Side-chain replacements in a nanobody against a DUF86 protein

The target was a DUF86 domain-containing protein from Gammaproteobacteria.

Target sequence, possibly a single domain: MNYQAYSTALLEQVNLHSRQLDMLGNKSSPLNQVEKTAIERSLQIIVEAAIGCSKQLARKLNLIDRTDAYQNIEQAASECGVDQDWLPQLKGAVGMRNAIVHDYLNLNWQLIEDVLKTHKYRIVARFVRLVCTKLVEPKIETWE

Starting nanobody, numbered sequentially like the target: EVQLVESGGGLVQAGGSLRLSCVASGISISNDVLAWYRQPPGNERDWVATIARSGTNYADSVKGRFTVSRDNAKNTLYLQMNSLEPEDTATYYCWDLEYVIWGQGTLVTVSS

Co-folded model of the target and the binder:
């Protein structure tokens, strides 16, 4: 696996969508339906990037690939030395992504507005950068 | 203003050497993960080398010929390119993982 090329592409995508959320969250005018759909998609992409890079780190380190998305994130957070204070927010992000993907008829848009106003998506983007930093580090070979 | 600026490109004969520089301004690159990429004419951008805290990695096509390094005091990333081949002809870019930014590129042309 070329982890550098993977990480560069992933971070560019996450950064693009994080900037879009920054812009849409700062609008003074009400959001229309096209903008709301774009916000939902950007949030999904950022969280899926966190899930995906966490799975890649597990593969790099010969760890168990968990079936649960948050469990993979929690494992990657441990490997990267991520502050325990982040874990509730990362868990909430996975829950939000699940609601966007699977529960569209019951999606609570007040929750999405809160994520935008408090910039909670930024901690997910920072998590992706930390995991990608770990992905591109040369493996330290330990024999015996 | 945050910038990465590459320099040191030029025309060189096959078998020759060049040293590229990437100077950062507006940010510190100390301990950042940094990479060199290259884009041959009419082709996609290809990974060349990475320098991270724990070491360096190279694409197979450049191993043993290219060396990536940095000078934290000068806020500069380097690529030493030896035993250049015509296939090394490309625009070379530096990239910083922490800030997710590219330089503008420097052209290297290797003639037969």
């Amino acid at each position: 696996m070329n982890y550098q090329a993977y990480s560069t592409a992933l971070l560019e995508q996450v950064n693009l969508h994080s900037r879009q959320l920054d812009m849409l969250g700062n609008k003074s005018s009400p959001l229309n339906q096209v903008e709301k759909t774009a916000i939902e998609r950007s949030l999904q992409i950022i969280v899926e990037a966190a899930i995906g890079c966490s799975k890649q780190l597990a593969r790099k380190l010969n760890l168990i690939d968990r079936t649960d998305a948050y469990q993979n994130i929690e494992q990657a957070a441990s490997e990267c030395g991520v502050d325990q204070d982040w874990l509730p927010q990362l868990k909430g992000a996975v829950g939000m992504r699940n609601a966007i993907v699977h529960d569209y008829l019951n999606l609570n848009w007040q929750l999405i507005e809160d994520v935008l106003k408090t910039h909670k998506y930024r901690i997910v983007a920072r998590f992706v950068r930390l995991v990608c930093t770990k992905l591109v580090e040369p493996k330290i070979e330990t024999w015996e | 203003e945050v910038q990465l600026v590459e320099s040191g490109g030029g025309l060189v004969q096959a078998g020759g050497s060049l040293r590229l520089s990437c100077v950062a301004s507006g940010i510190s690159i100390s301990n950042d993960v940094l990479a060199w990429y290259r884009q041959p004419p009419g082709n996609e951008r290809d990974w060349v080398a990475t320098i991270a805290r724990s070491g360096t990695n190279y694409a197979d096509s450049v191993k043993g010929r290219f060396t990536v390094s940095r000078d934290n005091a000068k806020n500069t990333l380097y690529l030493q390119m030896n035993s250049l081949e015509p296939e090394d002809t490309a625009t070379y870019y530096c990239w910083d993982l922490e800030y997710v930014i590219w330089g503008q590129g420097t052209l290297v042309t290797v003639s037969s």

All structures and binding outcomes here were predicted by computation, and none was measured in an assay.

The first mutant, G55A in the nanobody's CDR2, ranked lower than the starting design. G55 had only grazed P138 in a target loop, and with alanine there the complex could not be modelled reliably. So faint a contact did little to explain the drop. The starting design remained the reference, the best so far and the basis for the next mutant.

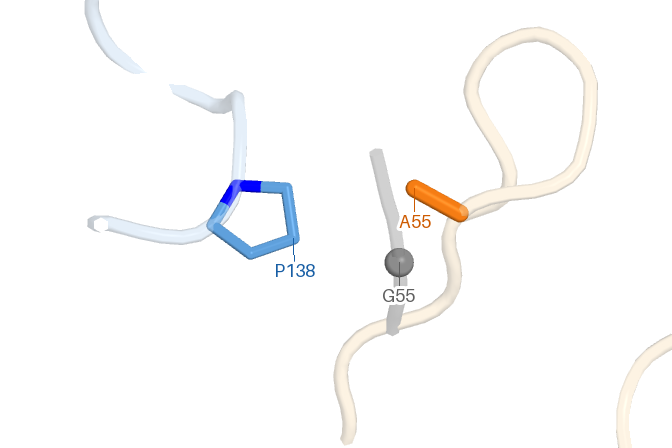
G55A beside target P138, with the old side chain in gray, the new one in orange and target residues in blue. Throughout, dashed lines are the polar contacts of just the one model drawn; the description keeps to bonds found in a majority of the models.

T56S, one position along, ranked about level with the reference. Threonine and serine both just brushed the target's P138, so the methyl group that distinguishes them apparently contributed little. Threonine stayed.

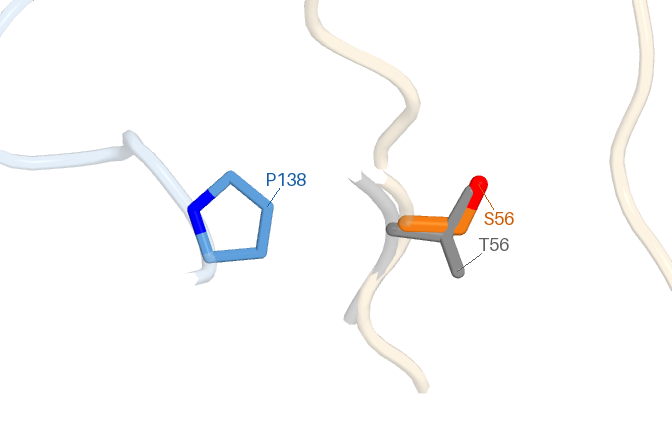
T56S beside target P138.

E98N, in CDR3, was predicted to strengthen binding greatly. Glutamate had lain at the edge of contact with R129 and T133 on a target helix, and asparagine did the same, so the contacts did not account for the gain. A neutral amide may have been cheaper to shield from water than a carboxylate with no firm partner. This mutant became the reference.

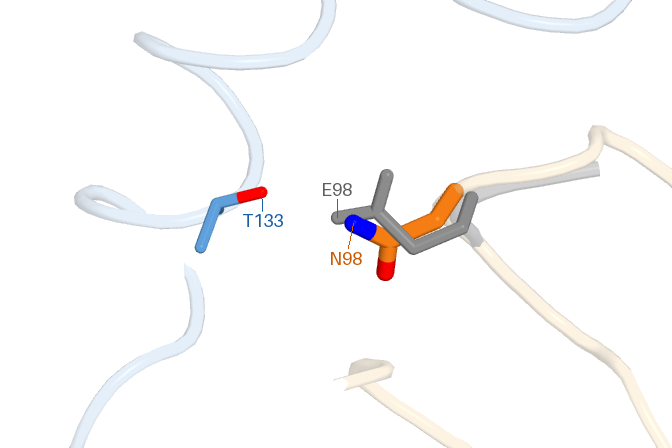
E98N beside target T133.

The combination T50S+G55T+L97E was a far poorer predicted binder. In the reference, T50 of CDR2 hydrogen-bonded to the target's Q4, G55 skimmed P138, and L97 of CDR3 rested against L11, C132 and V136. The mutant had no dependable pose. Putting a charge into that hydrophobic patch was a plausible cause, but its effect could not be separated from those of the other replacements.

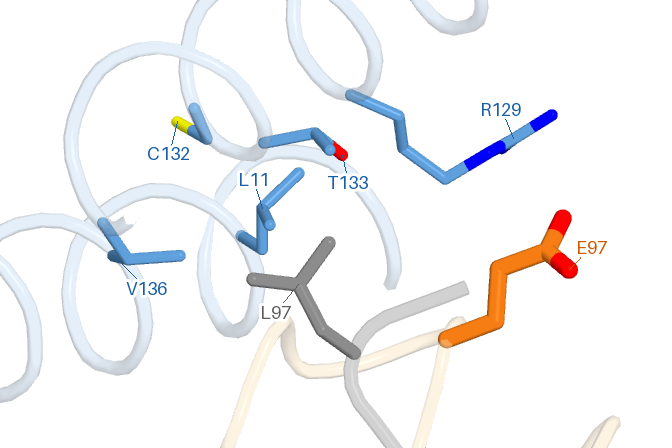
L97E with target L11, R129, C132, T133 and V136.

G55M left predicted binding essentially unchanged. Methionine lay against the ring of the target's P138, which glycine had hardly reached. The added nonpolar contact brought no net benefit, and glycine was kept.

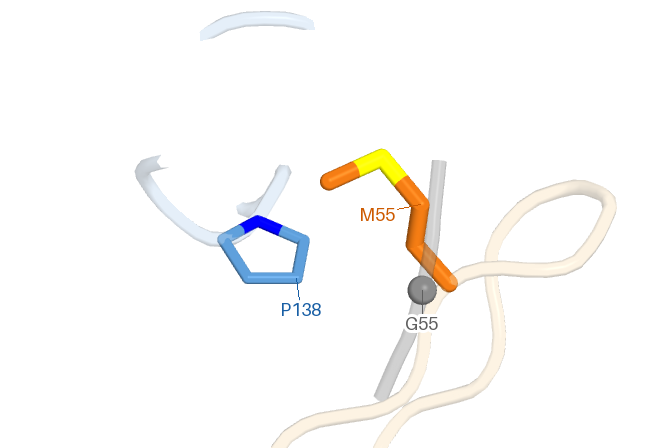
G55M beside target P138.

V33Y+G55P+V100Y ranked far lower than the reference. V33 in CDR1 had sat against the target's V136, G55 near P138, and V100 in CDR3 against L11 and N15. No trustworthy pose emerged for the mutant. The tyrosines might have crowded spaces suited to valine, or proline might have strained CDR2, but the blame could not be assigned.

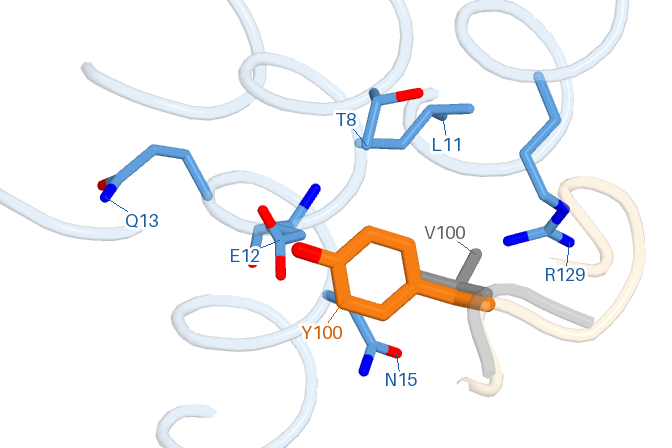
V100Y laid onto the reference pose, with target T8, L11, E12, Q13, N15 and R129.

With A52Y in CDR2, the nanobody was expected to be a weaker binder. Alanine had scarcely met the target's E137, whereas tyrosine pressed against V136, E137, P138 and W143, and the pose shifted. The nanobody gained a backbone hydrogen bond from S54 to E137, packing of L97 on T8, and a hydrogen bond from N98 to the backbone of R129. However, its framework residue Y37 lost its hydrogen bonds to T8 and the Q4 backbone, along with its packing on T8. The new contacts seemed to have been bought at the cost of a more valuable anchor.

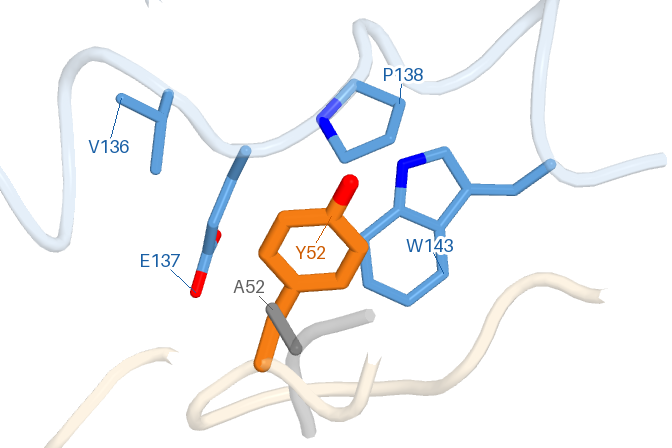
A52Y with target V136, E137, P138 and W143.

V33I+W95Y+V100T was predicted to weaken binding severely. In the reference, W95 of CDR3 hydrogen-bonded to the target's T8 and covered T8, L11 and E12 along one helix, while V33 met V136 and V100 met L11 and N15. Each replacement looked conservative, yet together they left the nanobody without a credible placement, and their separate effects were unresolved.

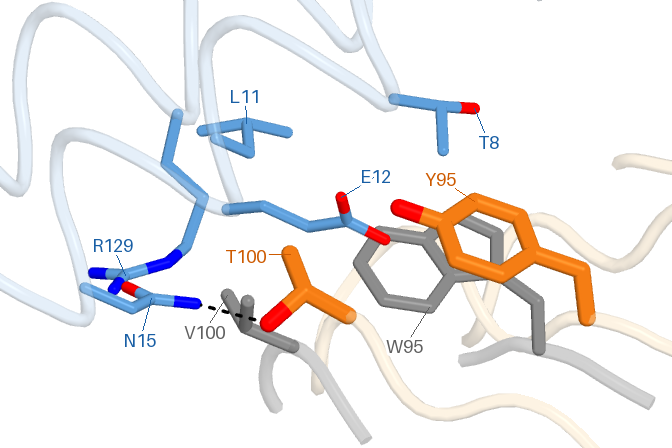
V100T and W95Y with target T8, L11, E12, N15 and R129.

The single mutant W95H also ranked far lower, and its pose was uncertain. Histidine retained an aromatic ring and a potential hydrogen bond donor, but it was smaller and more polar than tryptophan. It probably could not both bond to the target's T8 and cover the helix across L11 and E12.

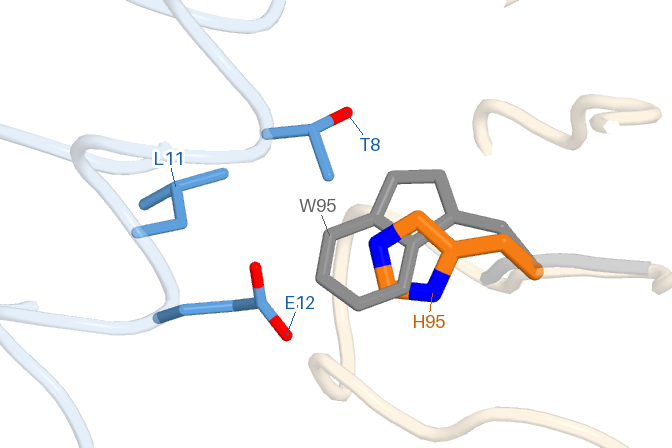
W95H laid onto the reference pose, with target T8, L11 and E12.

N57S+N98T+V100G made a much poorer predicted binder. N57 in CDR2 had been in marginal contact with the target's Q4, as had N98 with R129 and T133, while V100 had packed against L11 and N15. The mutant could not be positioned with confidence. Glycine removed the side chain that did that packing, a reasonable suspect, though this replacement was not tested alone.

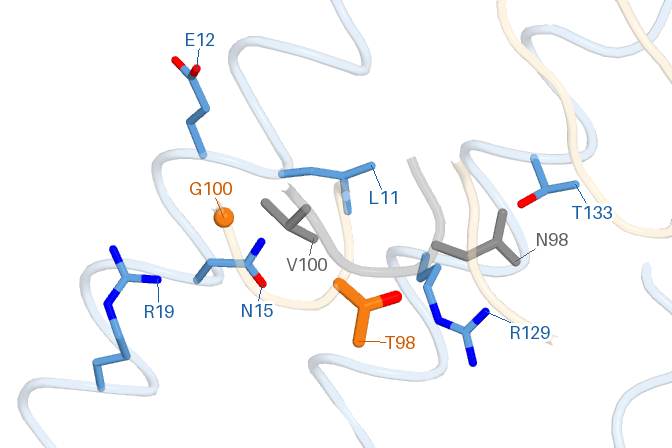
V100G and N98T with target L11, E12, N15, R19, R129 and T133.

G55R was expected to be a much weaker binder. The glancing contact of glycine with the target's P138 gave way to a model with no settled pose. Since methionine had been tolerated and alanine had not, size alone could not explain the behavior of this position.

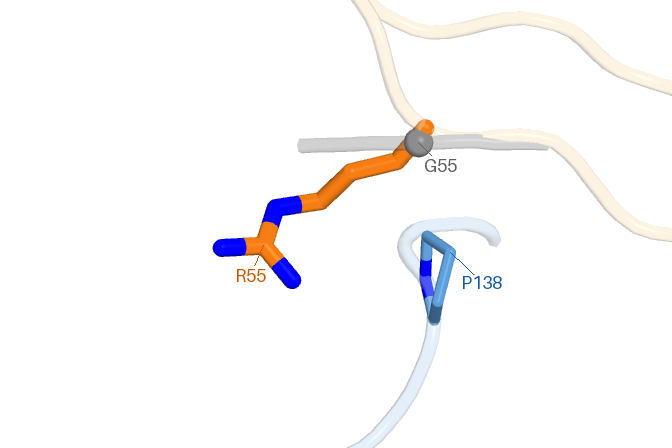
G55R laid onto the reference pose, beside target P138.

For N98W, the ranking was far lower. Where asparagine had only approached the target's R129 and T133, tryptophan packed against R129 and L130 and made a backbone hydrogen bond with R129. The nanobody's V100 also gained contact with E12. But W95 lost its hydrogen bond to T8 and its packing on E12, and L97 came away from V136. As with A52Y, a large ring appeared to win local contacts while disturbing more important ones.

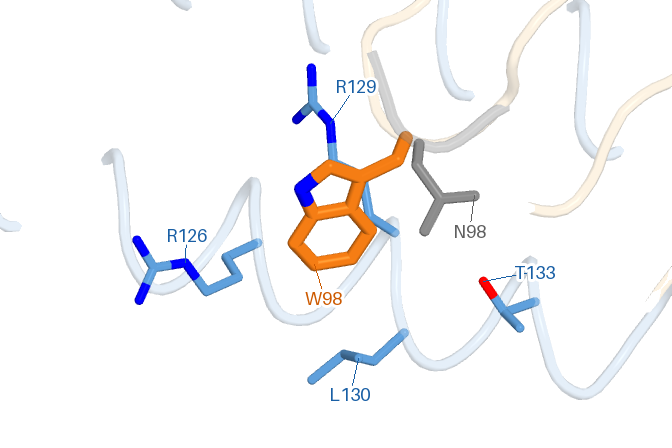
N98W with target R126, R129, L130 and T133.

W95Y, this time alone, was predicted to weaken binding sharply. Tyrosine still lay against the target's T8, but the hydrogen bond and the packing on L11 and E12 were gone. Together with the histidine result, this suggested that the site needed the breadth of tryptophan's fused rings and the placement of its NH. This replacement could also have been enough to account for the decline of V33I+W95Y+V100T.

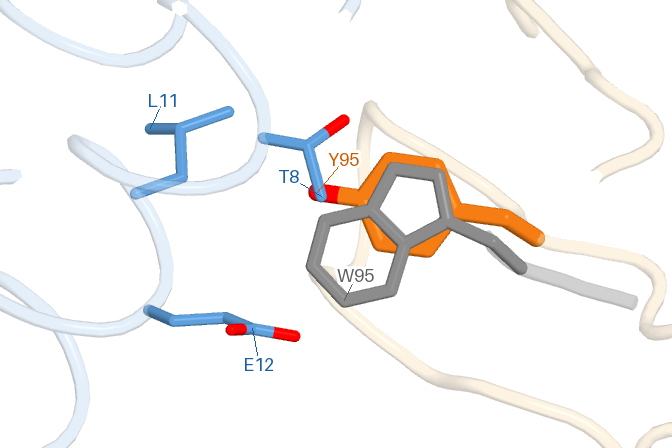
W95Y with target T8, L11 and E12.

G55S ranked far below the reference. Glycine had made only its faint contact with the target's P138, and the serine mutant yielded no reliable complex. A backbone shape that required glycine would have been a tempting explanation, but it did not fit the tolerance for methionine, so the sensitivity remained unexplained.

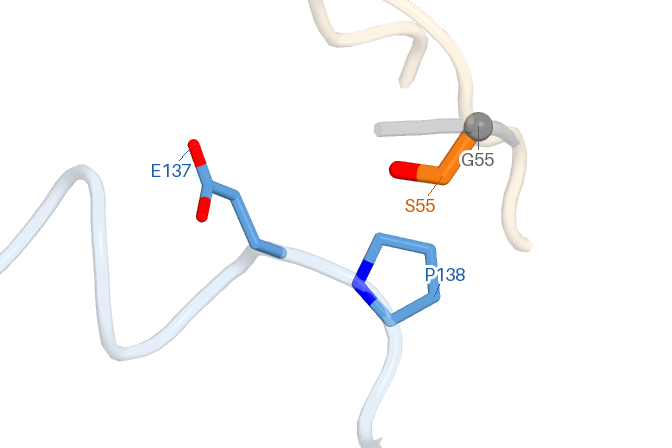
G55S laid onto the reference pose, with target E137 and P138.

Y99E, in CDR3, was a better predicted binder. Neither tyrosine nor glutamate made a lasting contact with the target, so any benefit was presumably indirect, perhaps through the loop's conformation or the nanobody's overall charge. The replacement joined N98 in the new reference.

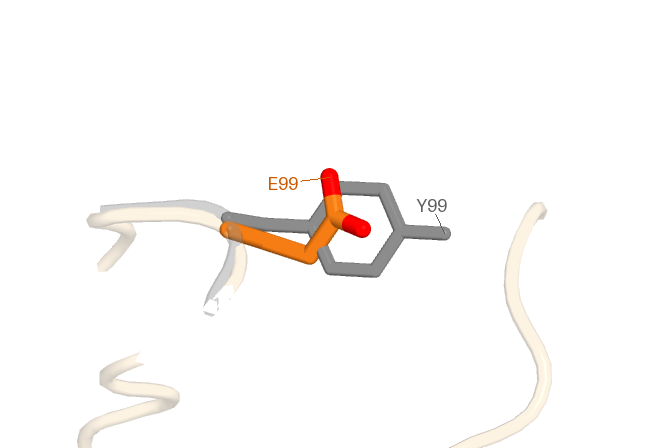
Y99E, with no target residue close enough to be drawn.

S28T+N57D+N98Q ranked higher than that reference. Position 28 in CDR1 had no steady contact with the target before or after. At 57, asparagine had brushed Q4, whereas aspartate settled against P138. At 98, glutamine formed a hydrogen bond to T133, plausibly because it reached further than asparagine. The nanobody's S54 also gained a hydrogen bond to the backbone of P138. No single replacement could be credited, and all three were carried forward.

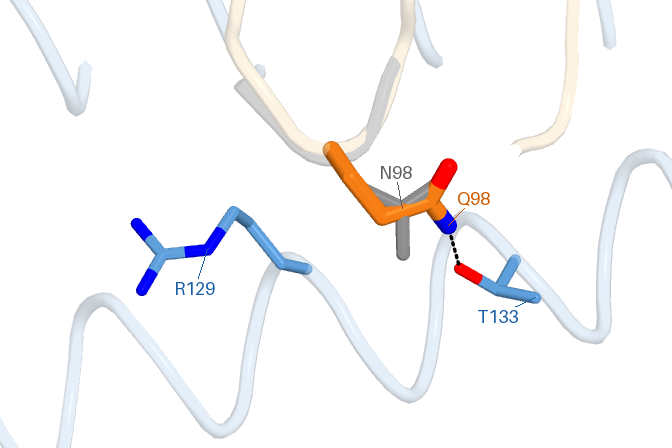
N98Q with target R129 and T133.

T50R was expected to be a far weaker binder. Threonine had both hydrogen-bonded to and packed against the target's Q4, and with arginine no convincing pose was found. A long, charged side chain probably did not fit where a short polar one had sat snugly.

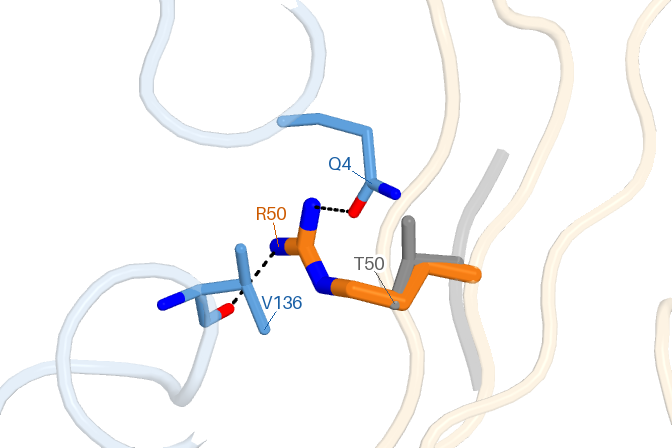
T50R with target Q4 and V136.

S54N, in CDR2, made no appreciable difference to predicted binding. S54 had hydrogen-bonded to the target's E137 through both backbone and side chain, and also to the backbone of P138. Asparagine kept the bond to P138 but only packed against E137. The bonds to E137 therefore seemed replaceable, although with nothing gained, serine stayed.

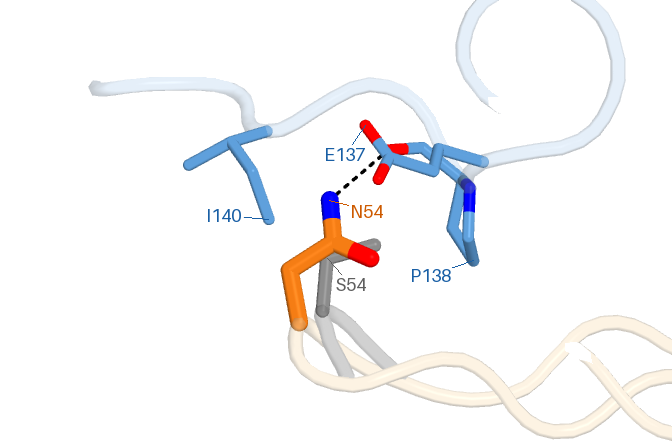
S54N with target E137, P138 and I140.

The best design overall differed from the start by S28T+N57D+E98Q+Y99E. It ranked far higher than the starting nanobody, and its interface was predicted with confidence.

Final sequence: EVQLVESGGGLVQAGGSLRLSCVASGITISNDVLAWYRQPPGNERDWVATIARSGTDYADSVKGRFTVSRDNAKNTLYLQMNSLEPEDTATYYCWDLQEVIWGQGTLVTVSS

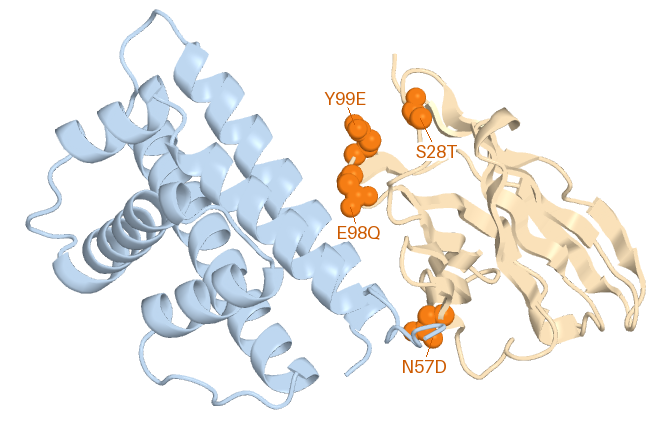
The final complex, with the target in pale blue, the nanobody in pale orange and the side chains that differ from the start as orange spheres.

Taken together, the predictions favored a binder that held the target's helix from Q4 to N15 with aromatic and compact side chains. Tryptophan at 95 was the clearest requirement, bonding to T8 and covering T8, L11 and E12. Around it, framework residues Y37, W47 and W102 engaged Q4, T8 and E12, although they were never varied, and a short polar T50 bonded to Q4. Aliphatic V33, L97 and V100 covered the target's L11, V136 and their neighbors. These were replaced only in combinations, so the case for keeping them was less direct.

Toward the edge of the site, the predictions favored a neutral amide at nanobody position 98, facing the target's T133, and glutamate over tyrosine at 99. Beside the E137 and P138 loop, the best design had a small A52, polar S54 and D57, and G55, with asparagine tolerated at 54 and methionine at 55. The predictions argued against smaller rings at 95, arginine at 50, and alanine, serine or arginine at 55. They also disfavored bulky aromatics at 52 or 98, which added contacts of their own while loosening the modelled hold on the target's T8.